Nanobody changes against acylneuraminate cytidylyltransferase

The target is acylneuraminate cytidylyltransferase from Bacillota; the sequence used may be one domain of it.

Target sequence: MNRIAIIPARSGSKGLPGKNIKKLNGKPLIAYTIEAAKNSNEFDEIIVSTDSQEYANISKSFGANVPFLRDNSLATDKSPTWDAVKEVLTWFQEKRNINFSTVCVLQPTSPLRDSHDIIKAFSVFKVKQAKSVVSVSEVDYNPNLTNILPDNHSLNGFISTDNEKKRRQELEEYYRLNGAIYIRRAEEILKDDPIYTEETYAYIMSKENSIDIDDYIDFLFAEVVMKYKEGSNCDK

Starting nanobody, numbered sequentially like the target: EVKLVESGGGLVQPGGSLRLSCAASGSISDFFYMGWYRQTPGKQRDLVADILSESSKYYGDSVKGRFTISRDNTKNTVYLQMNSLKPEDTAVYYCYGINTGGLEYWGQGTQVTVSS

Computed backbone of the complex, before any changes:
């Protein structure tokens, strides 16, 4: 097994300042992702990529490694993401002459994605002989019941005539990328190959595990769901 | 001023053992990365071993199974236990570290000589 987990954790968050270390039910948000990676037993290295010494210290205390602070002067501005991953891969190649075959990106904003989700996503990766596996979840709303709202707020043409007559159960099921798990062959990342191809497969996650934290409301929701799951009896 | 100070080098017979130590002196400084390099005359410094944590260590092929790196996190000290030493291990051994501010540090080196 020649696999690396990379947990990107920038300190600059617009929606919830310091969110990656904000305590969720008594533990820093990022700790849930570090523990999920550790408990999966799927990885030879578990690396946090961060620009923050504080995040690095917290991450190390939960068992992740931080070989360097992410270079903000050269950072790409918008995406976590494959540039930060390349930085980590390059460090291991240059310092240890180690080339990982498989990279798993685990975003800390999915605290309920657990070790079983990671294991199952790798099972899909193996069974499909995939170049990439990306996690998805079923949406709570049907996109056919959504549209762009014009400036005059008119609903003329908002829903097609065909969809107006359908019951909710007759509409097609839709899935969204949930940001929780990205498994890719390292060569694809290094070549800047596209991620969504005929060799990319979905891992379908439960809605409960797919909570993504962007703002304070999401954070409160995650706390409630996590406590519910901890208090659940055998009826689940 | 932070300096890396090596100790434990010396002359030893083939098959013998030595333990190198490297400690940060001066102000307290945390290190992300610490390791040992070695250099023979006329050659570049080669990585011998390094450590991020007990869960992430690296050894060069020529020393794997004979050398063990360890770290005392409370003292910013790294150790290299060198067993089953060979004449080919003769070199100057340098401690190397990258602190949490991204600054690189090299020790002054300690001579290890393996000779009958």
């Amino acid at each position: 097994m020649n696999r690396i987990a990379i947990i990107p954790a920038r300190s600059g968050s617009k929606g919830l300042p310091g969110k990656n270390i904000k305590k969720l039910n008594g533990k820093p948000l990022i700790a849930y992702t570090i523990e999920a990676a550790k408990n999966s037993n799927e990885f030879d290295e578990i690396i946090v990529s961060t620009d923050s010494q504080e995040y690095a210290n917290i991450s190390k205390s939960f068992g992740a490694n931080v070989p360097f602070l992410r270079d903000n002067s050269l950072a790409t501005d918008k995406s976590p993401t494959w540039d930060a991953v390349k930085e980590v891969l390059t460090w291991f190649q240059e310092k240890r002459n180690i080339n990982f075959s498989t990279v798993c990106v685990l975003q800390p904003t999915s605290p309920l994605r657990d070790s079983h989700d990671i294991i199952k996503a790798f099972s899909v990766f193996k069974v499909k002989q995939a170049k990439s596996v990306v996690s998805v979840s079923e949406v709570d709303y049907n996109p056919n019941l959504t549209n762009i709202l014009p400036d005059n707020h008119s609903l003329n043409g908002f829903i097609s005539t065909d969809n107006e007559k359908k019951r909710r159960q007759e509409l097609e099921e839709y899935y969204r990328l949930n940001g929780a798990i990205y498994i890719r062959r390292a060569e694809e990342i290094l070549k800047d190959d596209p991620i969504y191809t005929e060799e990319t497969y979905a891992y379908i996650m439960s809605k409960e595990n797919s909570i993504d934290i962007d703002d304070y409301i999401d954070f409160l929701f995650a706390e409630v769901v996590m406590k519910y799951k901890e208090g659940s009896n055998c009826d689940k | 001023e932070v300096k890396l100070v090596e100790s434990g080098g010396g002359l030893v017979q083939p098959g013998g053992s030595l333990r190198l130590s490297c400690a940060a002196s001066g102000s307290i400084s945390d290190f992300f990365y610490m390791g040992w390099y070695r250099q023979t005359p006329g050659k570049q410094r080669d990585l011998v071993a390094d450590i991020l944590s007990e869960s992430s260590k690296y050894y060069g092929d020529s020393v794997k199974g004979r050398f063990t790196i360890s770290r005392d996190n409370t003292k910013n000290t790294v150790y290299l236990q060198m067993n089953s030493l060979k004449p080919e291990d003769t070199a100057v051994y340098y401690c190397y570290g990258i602190n949490t501010g991204g600054l690189e540090y090299w020790g002054q080196g300690t001579q290890v000589t393996v000779s009958s």

Structures and binding effects alike are computed here, the latter from a score of the modelled interface, and nothing was measured at the bench.

Trial 1. The T100S variant's engagement with the target likely intensified, by a clear margin in the prediction, and Ser100 was carried into the parent sequence. Position 100 is in CDR3, where the binder's Thr100 had hydrogen-bonded to the target's Gln53 and also rested against it. Ser100 kept the hydrogen bond but lost the packing. Both side chains carry a hydroxyl, which suits the polar Gln53, and serine is the smaller by a methyl group. The contacts show what was preserved, but not why the prediction improved.

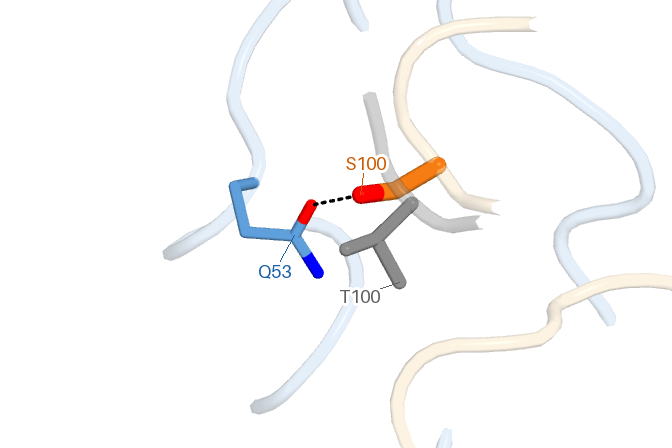
The T100S change, with the old side chain in gray, the new one in orange and the target's Gln53 in blue. Each close-up shows one of several predicted models, with close polar atoms joined by dashes; the discussion ignores those that don't recur across predictions.

Trial 2. Following I51W, the target was predicted to be bound worse than by the parent sequence, which stayed as it was. Ile51, in CDR2, had made only slight contact with the target's Arg96. Trp51 found no lasting contact of its own, and two neighbors suffered: the binder's Leu52 no longer packed against the target's Asn65, and the binder's Ser55 lost its hydrogen bond to that same residue. A likely reason is size, since the much larger indole may have disturbed the residues beside it.

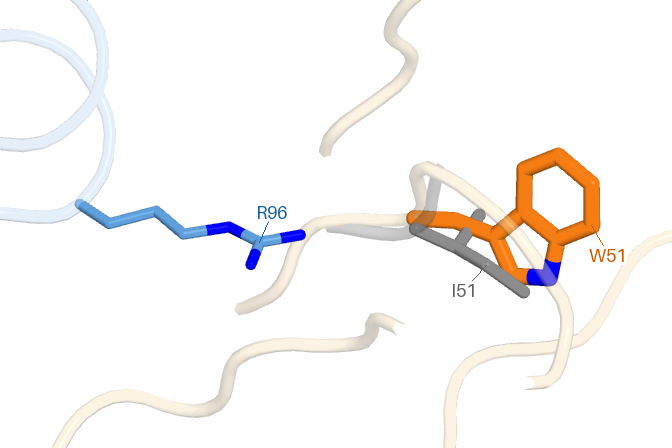
The I51W change beside the target's Arg96.

Trial 3. Where S100T/G102S was made, the binder's predicted affinity was roughly preserved, and the parent sequence was kept. Both positions are in CDR3. Thr100 packed against the target's Gln53 but no longer hydrogen-bonded to it, the reverse of what Ser100 had done. At 102, glycine had touched nothing steadily, while Ser102 just grazed the target's Phe68 and Leu69. A small hydroxyl probably offers little to those two hydrophobic side chains. Because the changes came together, any opposing effects cannot be separated.

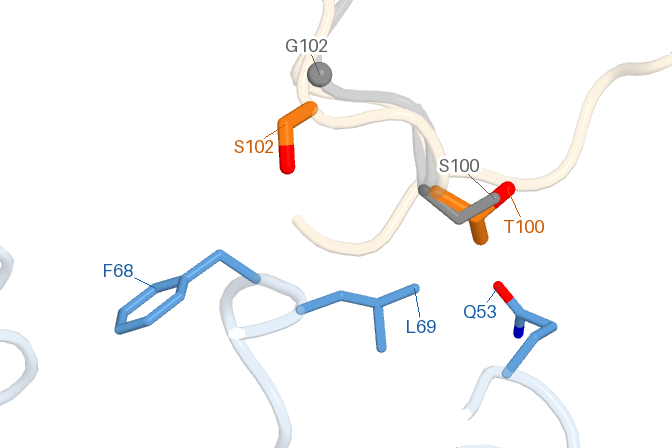
The S100T and G102S changes near the target's Gln53, Phe68 and Leu69.

Trial 4. The model suggested that Y33L/K57T left affinity for the target far lower than before, so neither change was kept. Tyr33, in CDR1, had packed against the target's Trp91, ring against ring system. Lys57, in CDR2, had only brushed the target's Arg96. The variant could not be placed reliably on the target, so there are no new contacts to compare. Losing an aromatic side chain next to Trp91 may have mattered, but the pair does not show which change was responsible.

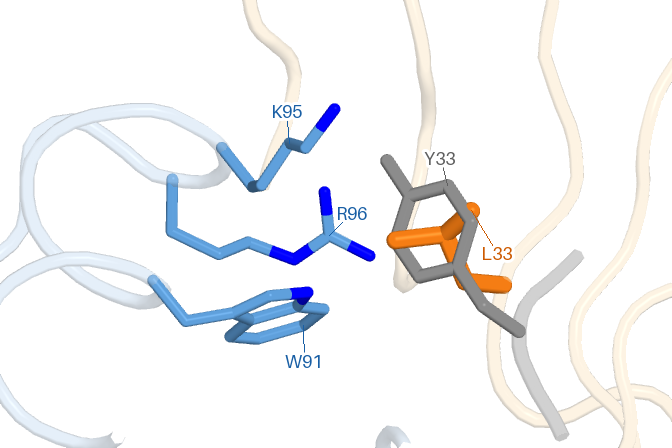
The Y33L change near the target's Trp91, Lys95 and Arg96.

Trial 5. It seems that I51W/S53T, when placed in the parent sequence, was strongly unfavorable to predicted binding, and it was dropped. Both residues are in CDR2. Ile51 had lightly touched the target's Arg96, and Ser53 had hydrogen-bonded to the target's Asn65. No dependable arrangement of the variant emerged. I51W alone had already been predicted to weaken binding, though less severely. Threonine keeps serine's hydroxyl but adds bulk, which may have been poorly tolerated beside Trp51; S53T was not tried alone, so its share is unknown.

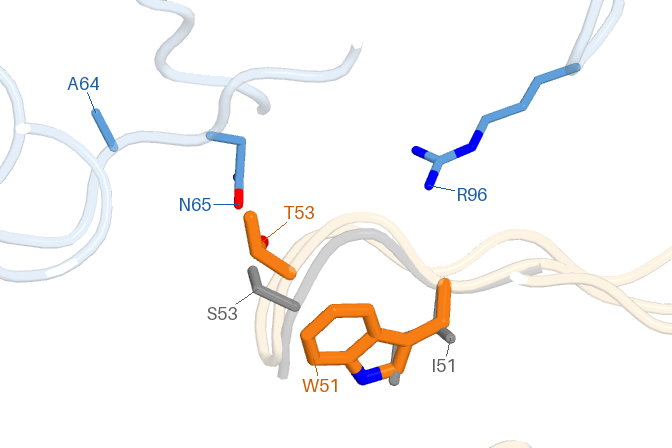
The I51W and S53T changes, laid onto the earlier design's pose, near the target's Ala64, Asn65 and Arg96.

Trial 6. Predicted binding verdict, L52I/Y96E in the binder: much worsened, with the parent sequence retained. Leu52, in CDR2, had packed against three target residues, Asn65, Pro67 and Trp91. Tyr96, in CDR3, had only slight contact with the target's Lys95. The model lost its grip on how the variant would sit. Isoleucine is as greasy as leucine but branches differently, so it may have filled the same space less well. Glutamate might have been expected to suit the positively charged Lys95, yet no such gain appeared, and the two effects cannot be told apart.

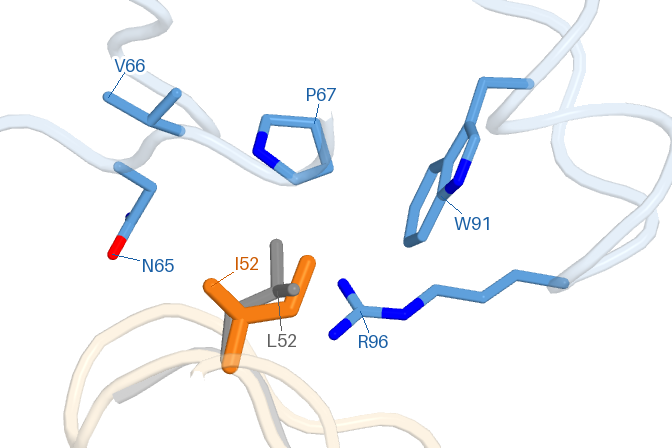
The L52I change, laid onto the earlier design's pose, near the target's Asn65, Val66, Pro67, Trp91 and Arg96.

Trial 7. The G102R variant's engagement with the target likely intensified, a clear predicted gain, and Arg102 joined the parent sequence. Gly102, in CDR3, had no side chain to offer and no steady contact. Arg102 formed a salt bridge with the target's Glu87, hydrogen-bonded to the backbone of the target's Leu69, and packed against the target's Phe68 and Asp71. The likely reason is charge: a long, positively charged side chain had reached an acidic part of the target.

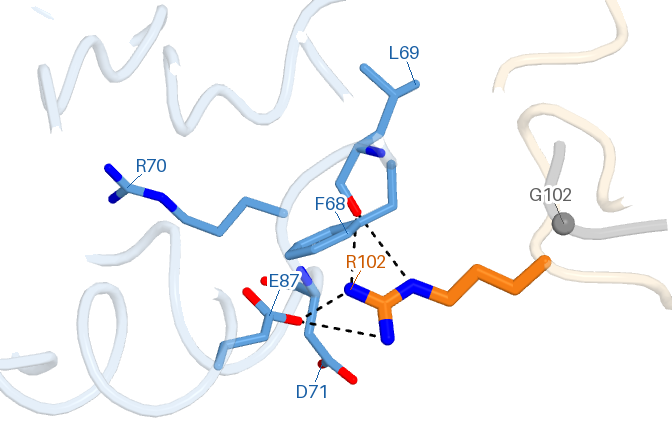
The G102R change near the target's Phe68, Leu69, Arg70, Asp71 and Glu87.

Trial 8. Following D50Q, the target was predicted to be bound far worse than by the parent sequence, which was left unchanged. Asp50, in CDR2, had packed against the target's Arg96 and formed a salt bridge with it. Glutamine is polar but uncharged, so it could not replace that salt bridge. This probably accounts for much of the loss, although the variant had no trustworthy modelled position from which to check what Gln50 did instead.

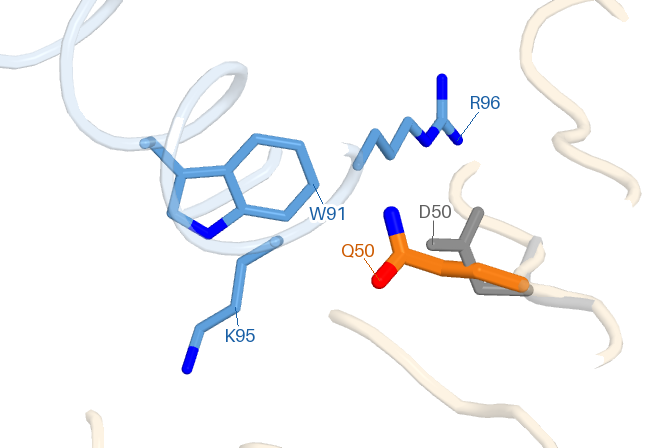
The D50Q change, laid onto the earlier design's pose, near the target's Trp91, Lys95 and Arg96.

Trial 9. Where Y33G/Y58H was made, this binder's predicted affinity slipped badly, and the parent sequence stood. Tyr33, in CDR1, had packed against the target's Trp91. Tyr58, in CDR2, had packed against the target's Arg96 and Ile98, and its side chain had hydrogen-bonded to the backbone of Arg96. The modelled complex was too uncertain to give new contacts. Glycine removes the whole side chain at 33, and histidine is a smaller, more polar ring at 58. Either could have cost packing, and the trial does not separate them.

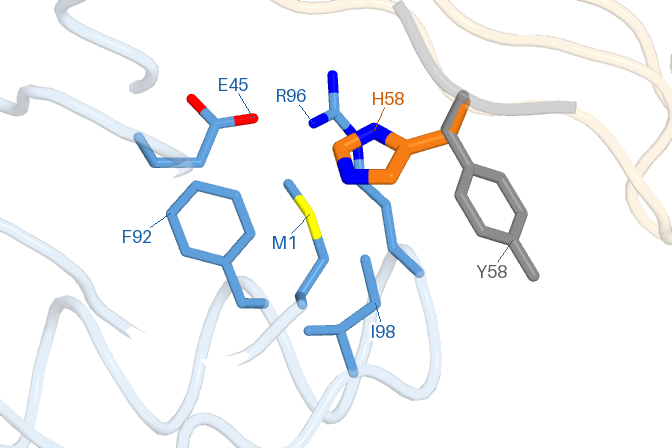
The Y58H change, laid onto the earlier design's pose, near the target's Met1, Glu45, Phe92, Arg96 and Ile98.

Trial 10. The model suggested that F32I left affinity for the target far lower than before, so Phe32 remained. This CDR1 residue had packed against a broad group of target residues: Gln53, Val66, Pro67, Phe68 and Leu69. With isoleucine, the model no longer settled on a believable complex. Isoleucine is hydrophobic but smaller and not aromatic, and it brings no polar group to make up for lost packing, which may be why it served poorly here.

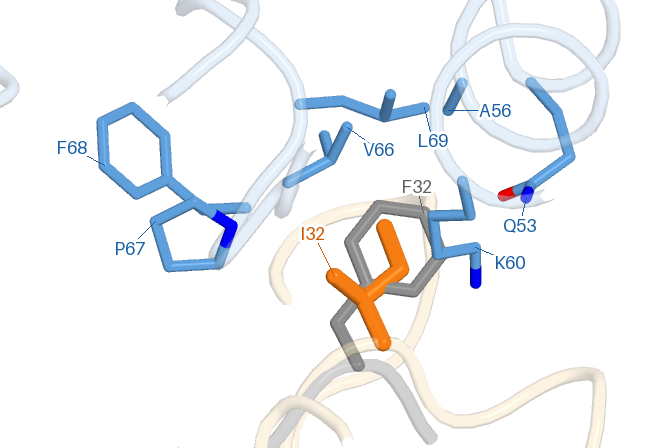
The F32I change near the target's Gln53, Ala56, Lys60, Val66, Pro67, Phe68 and Leu69.

Trial 11. It seems that D50S/S56T, when placed in the parent sequence, was highly unfavorable to predicted binding, and neither change was carried on. In CDR2, Asp50 had held its salt bridge to the target's Arg96. Ser56 had hydrogen-bonded to the target's Glu45 and Arg96, with a further hydrogen bond from its own backbone to Arg96. The variant's placement was again unreliable. Serine at 50 has no charge to pair with Arg96, a probable contributor, but the effect of S56T is hidden within the pair.

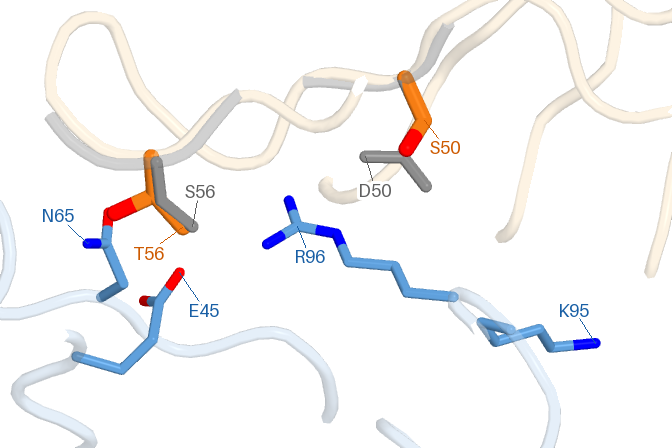
The D50S and S56T changes, laid onto the earlier design's pose, near the target's Glu45, Asn65, Lys95 and Arg96.

Trial 12. Predicted binding verdict, D50M in the binder: much worsened, leaving the parent sequence in place. The same CDR2 aspartate and its salt bridge to the target's Arg96 were at stake. Methionine is long enough to pack, but it is uncharged and nonpolar, so it could not restore the ionic contact. That is the likeliest explanation, though no firm interface was modelled for Met50.

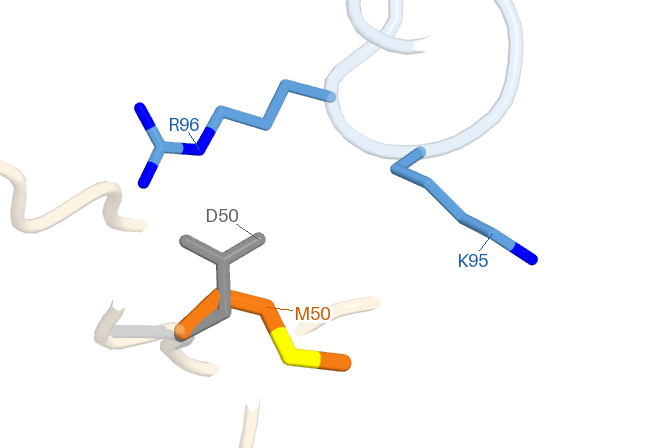
The D50M change, laid onto the earlier design's pose, near the target's Lys95 and Arg96.

Trial 13. The S100Y variant's engagement with the target likely faded, a plain predicted loss, and Ser100 was kept. In the current parent sequence, this CDR3 serine made only light contact with the target's Gln53 and Leu69. Tyr100 packed against both and hydrogen-bonded to the target's Asn57 and Lys60, while the binder's Leu52 gained packing on the target's Arg96. The binder's Phe32, however, stopped packing against Gln53. On contacts alone the variant looks richer, so they do not explain the poorer prediction.

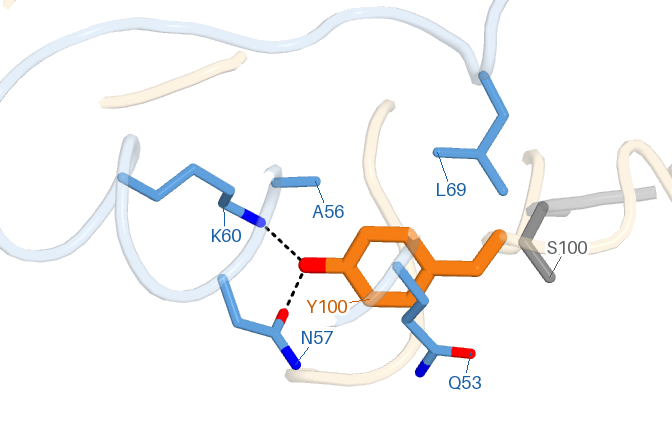
The S100Y change near the target's Gln53, Ala56, Asn57, Lys60 and Leu69.

Trial 14. Following S29L/F32N, the target was predicted to be bound better than by the parent sequence, and both CDR1 changes were carried forward. Ser29 had made no steady contact; Leu29 lightly touched the target's Gln53, Asn57 and Lys60. Phe32 had relied on broad packing, whereas Asn32 hydrogen-bonded to the target's Gln53 and Lys60 and still packed against Pro67. The binder's Leu52 gained packing on Arg96 and Ser100 on Gln53, while Ser55 lost its hydrogen bond to Asn65. Asparagine's polarity probably suited Gln53 and Lys60, but the gain belongs to the pair.

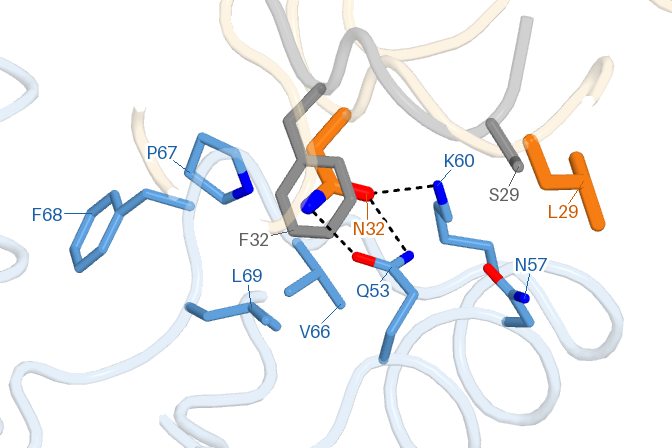
The S29L and F32N changes near the target's Gln53, Asn57, Lys60, Val66, Pro67, Phe68 and Leu69.

Trial 15. Where Y33L/I98Y was made, this binder's predicted affinity climbed by a large margin, and both changes were adopted. Leu33, in CDR1, still packed against the target's Trp91. In CDR3, the binder's Ile98 had only skimmed the target's Trp91 and Lys95; Tyr98 packed against both and hydrogen-bonded to Trp91. The binder's Asn32 exchanged its hydrogen bond to Gln53 for ones to the backbone of Val66 and Pro67, and Ser55 regained its bond to Asn65. Leu52 lost packing on Arg96, as did Ser100 on Gln53. Tyr98's aromatic ring and hydroxyl probably helped beside Trp91, but the changes were not tested apart.

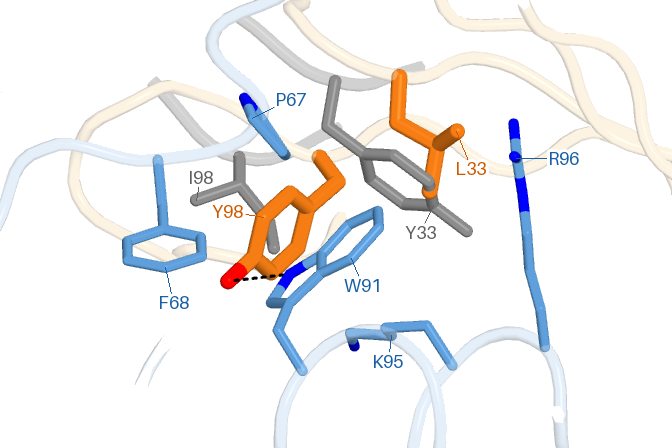
The Y33L and I98Y changes near the target's Pro67, Phe68, Trp91, Lys95 and Arg96.

The best predicted design was the one from trial 15. It carries S29L, F32N, Y33L, I98Y, T100S and G102R, and was predicted to bind far better than the starting nanobody.

Final nanobody: EVKLVESGGGLVQPGGSLRLSCAASGSILDFNLMGWYRQTPGKQRDLVADILSESSKYYGDSVKGRFTISRDNTKNTVYLQMNSLKPEDTAVYYCYGYNSGRLEYWGQGTQVTVSS

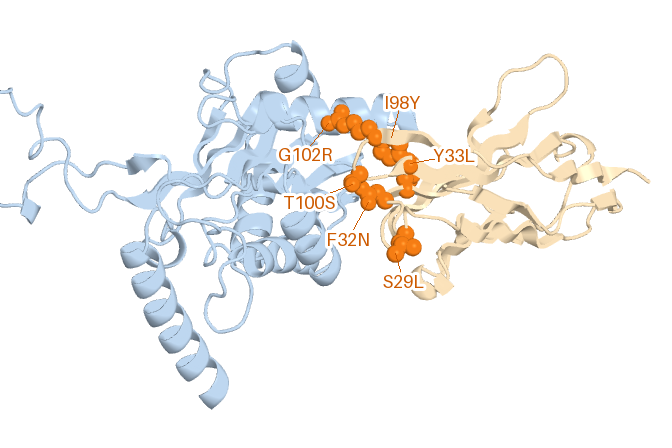
The whole final complex, with the target in pale blue, the binder in pale orange and the side chains that differ from the start shown as orange spheres.

What this target wants from a binder

The predictions favor a negative charge at binder position 50, facing the target's Arg96: glutamine, methionine and, in a pair, serine all fared far worse. They also favor a long positive side chain at 102, where arginine reaches Glu87 and the backbone of Leu69; serine there, tried alongside S100T, brought no gain.

Around the target's Trp91, the favored combination is leucine at 33 with tyrosine at 98. Y33L also appeared in a failed pair with K57T, so leucine at 33 is not a safe change in every setting. At 32, isoleucine did badly, while asparagine did well alongside Leu29, reaching polar groups near Lys60 and Pro67. At 100, a small hydroxyl side chain is favored: serine was preferred to threonine in the starting design, and tyrosine was worse despite its added contacts.

In CDR2, the predictions favor keeping Ile51 and avoiding tryptophan there. Leu52, Ser53, Ser56 and Tyr58 are also best left alone, though with less certainty, because their replacements were only tried in pairs. With Ser55, which was never changed, they cover the target's Glu45, Asn65, Pro67, Trp91, Arg96 and Ile98. Overall, the predictions favor matching charge and polarity to each part of this surface, and they warn against assuming that a larger side chain or more contacts will mean better binding.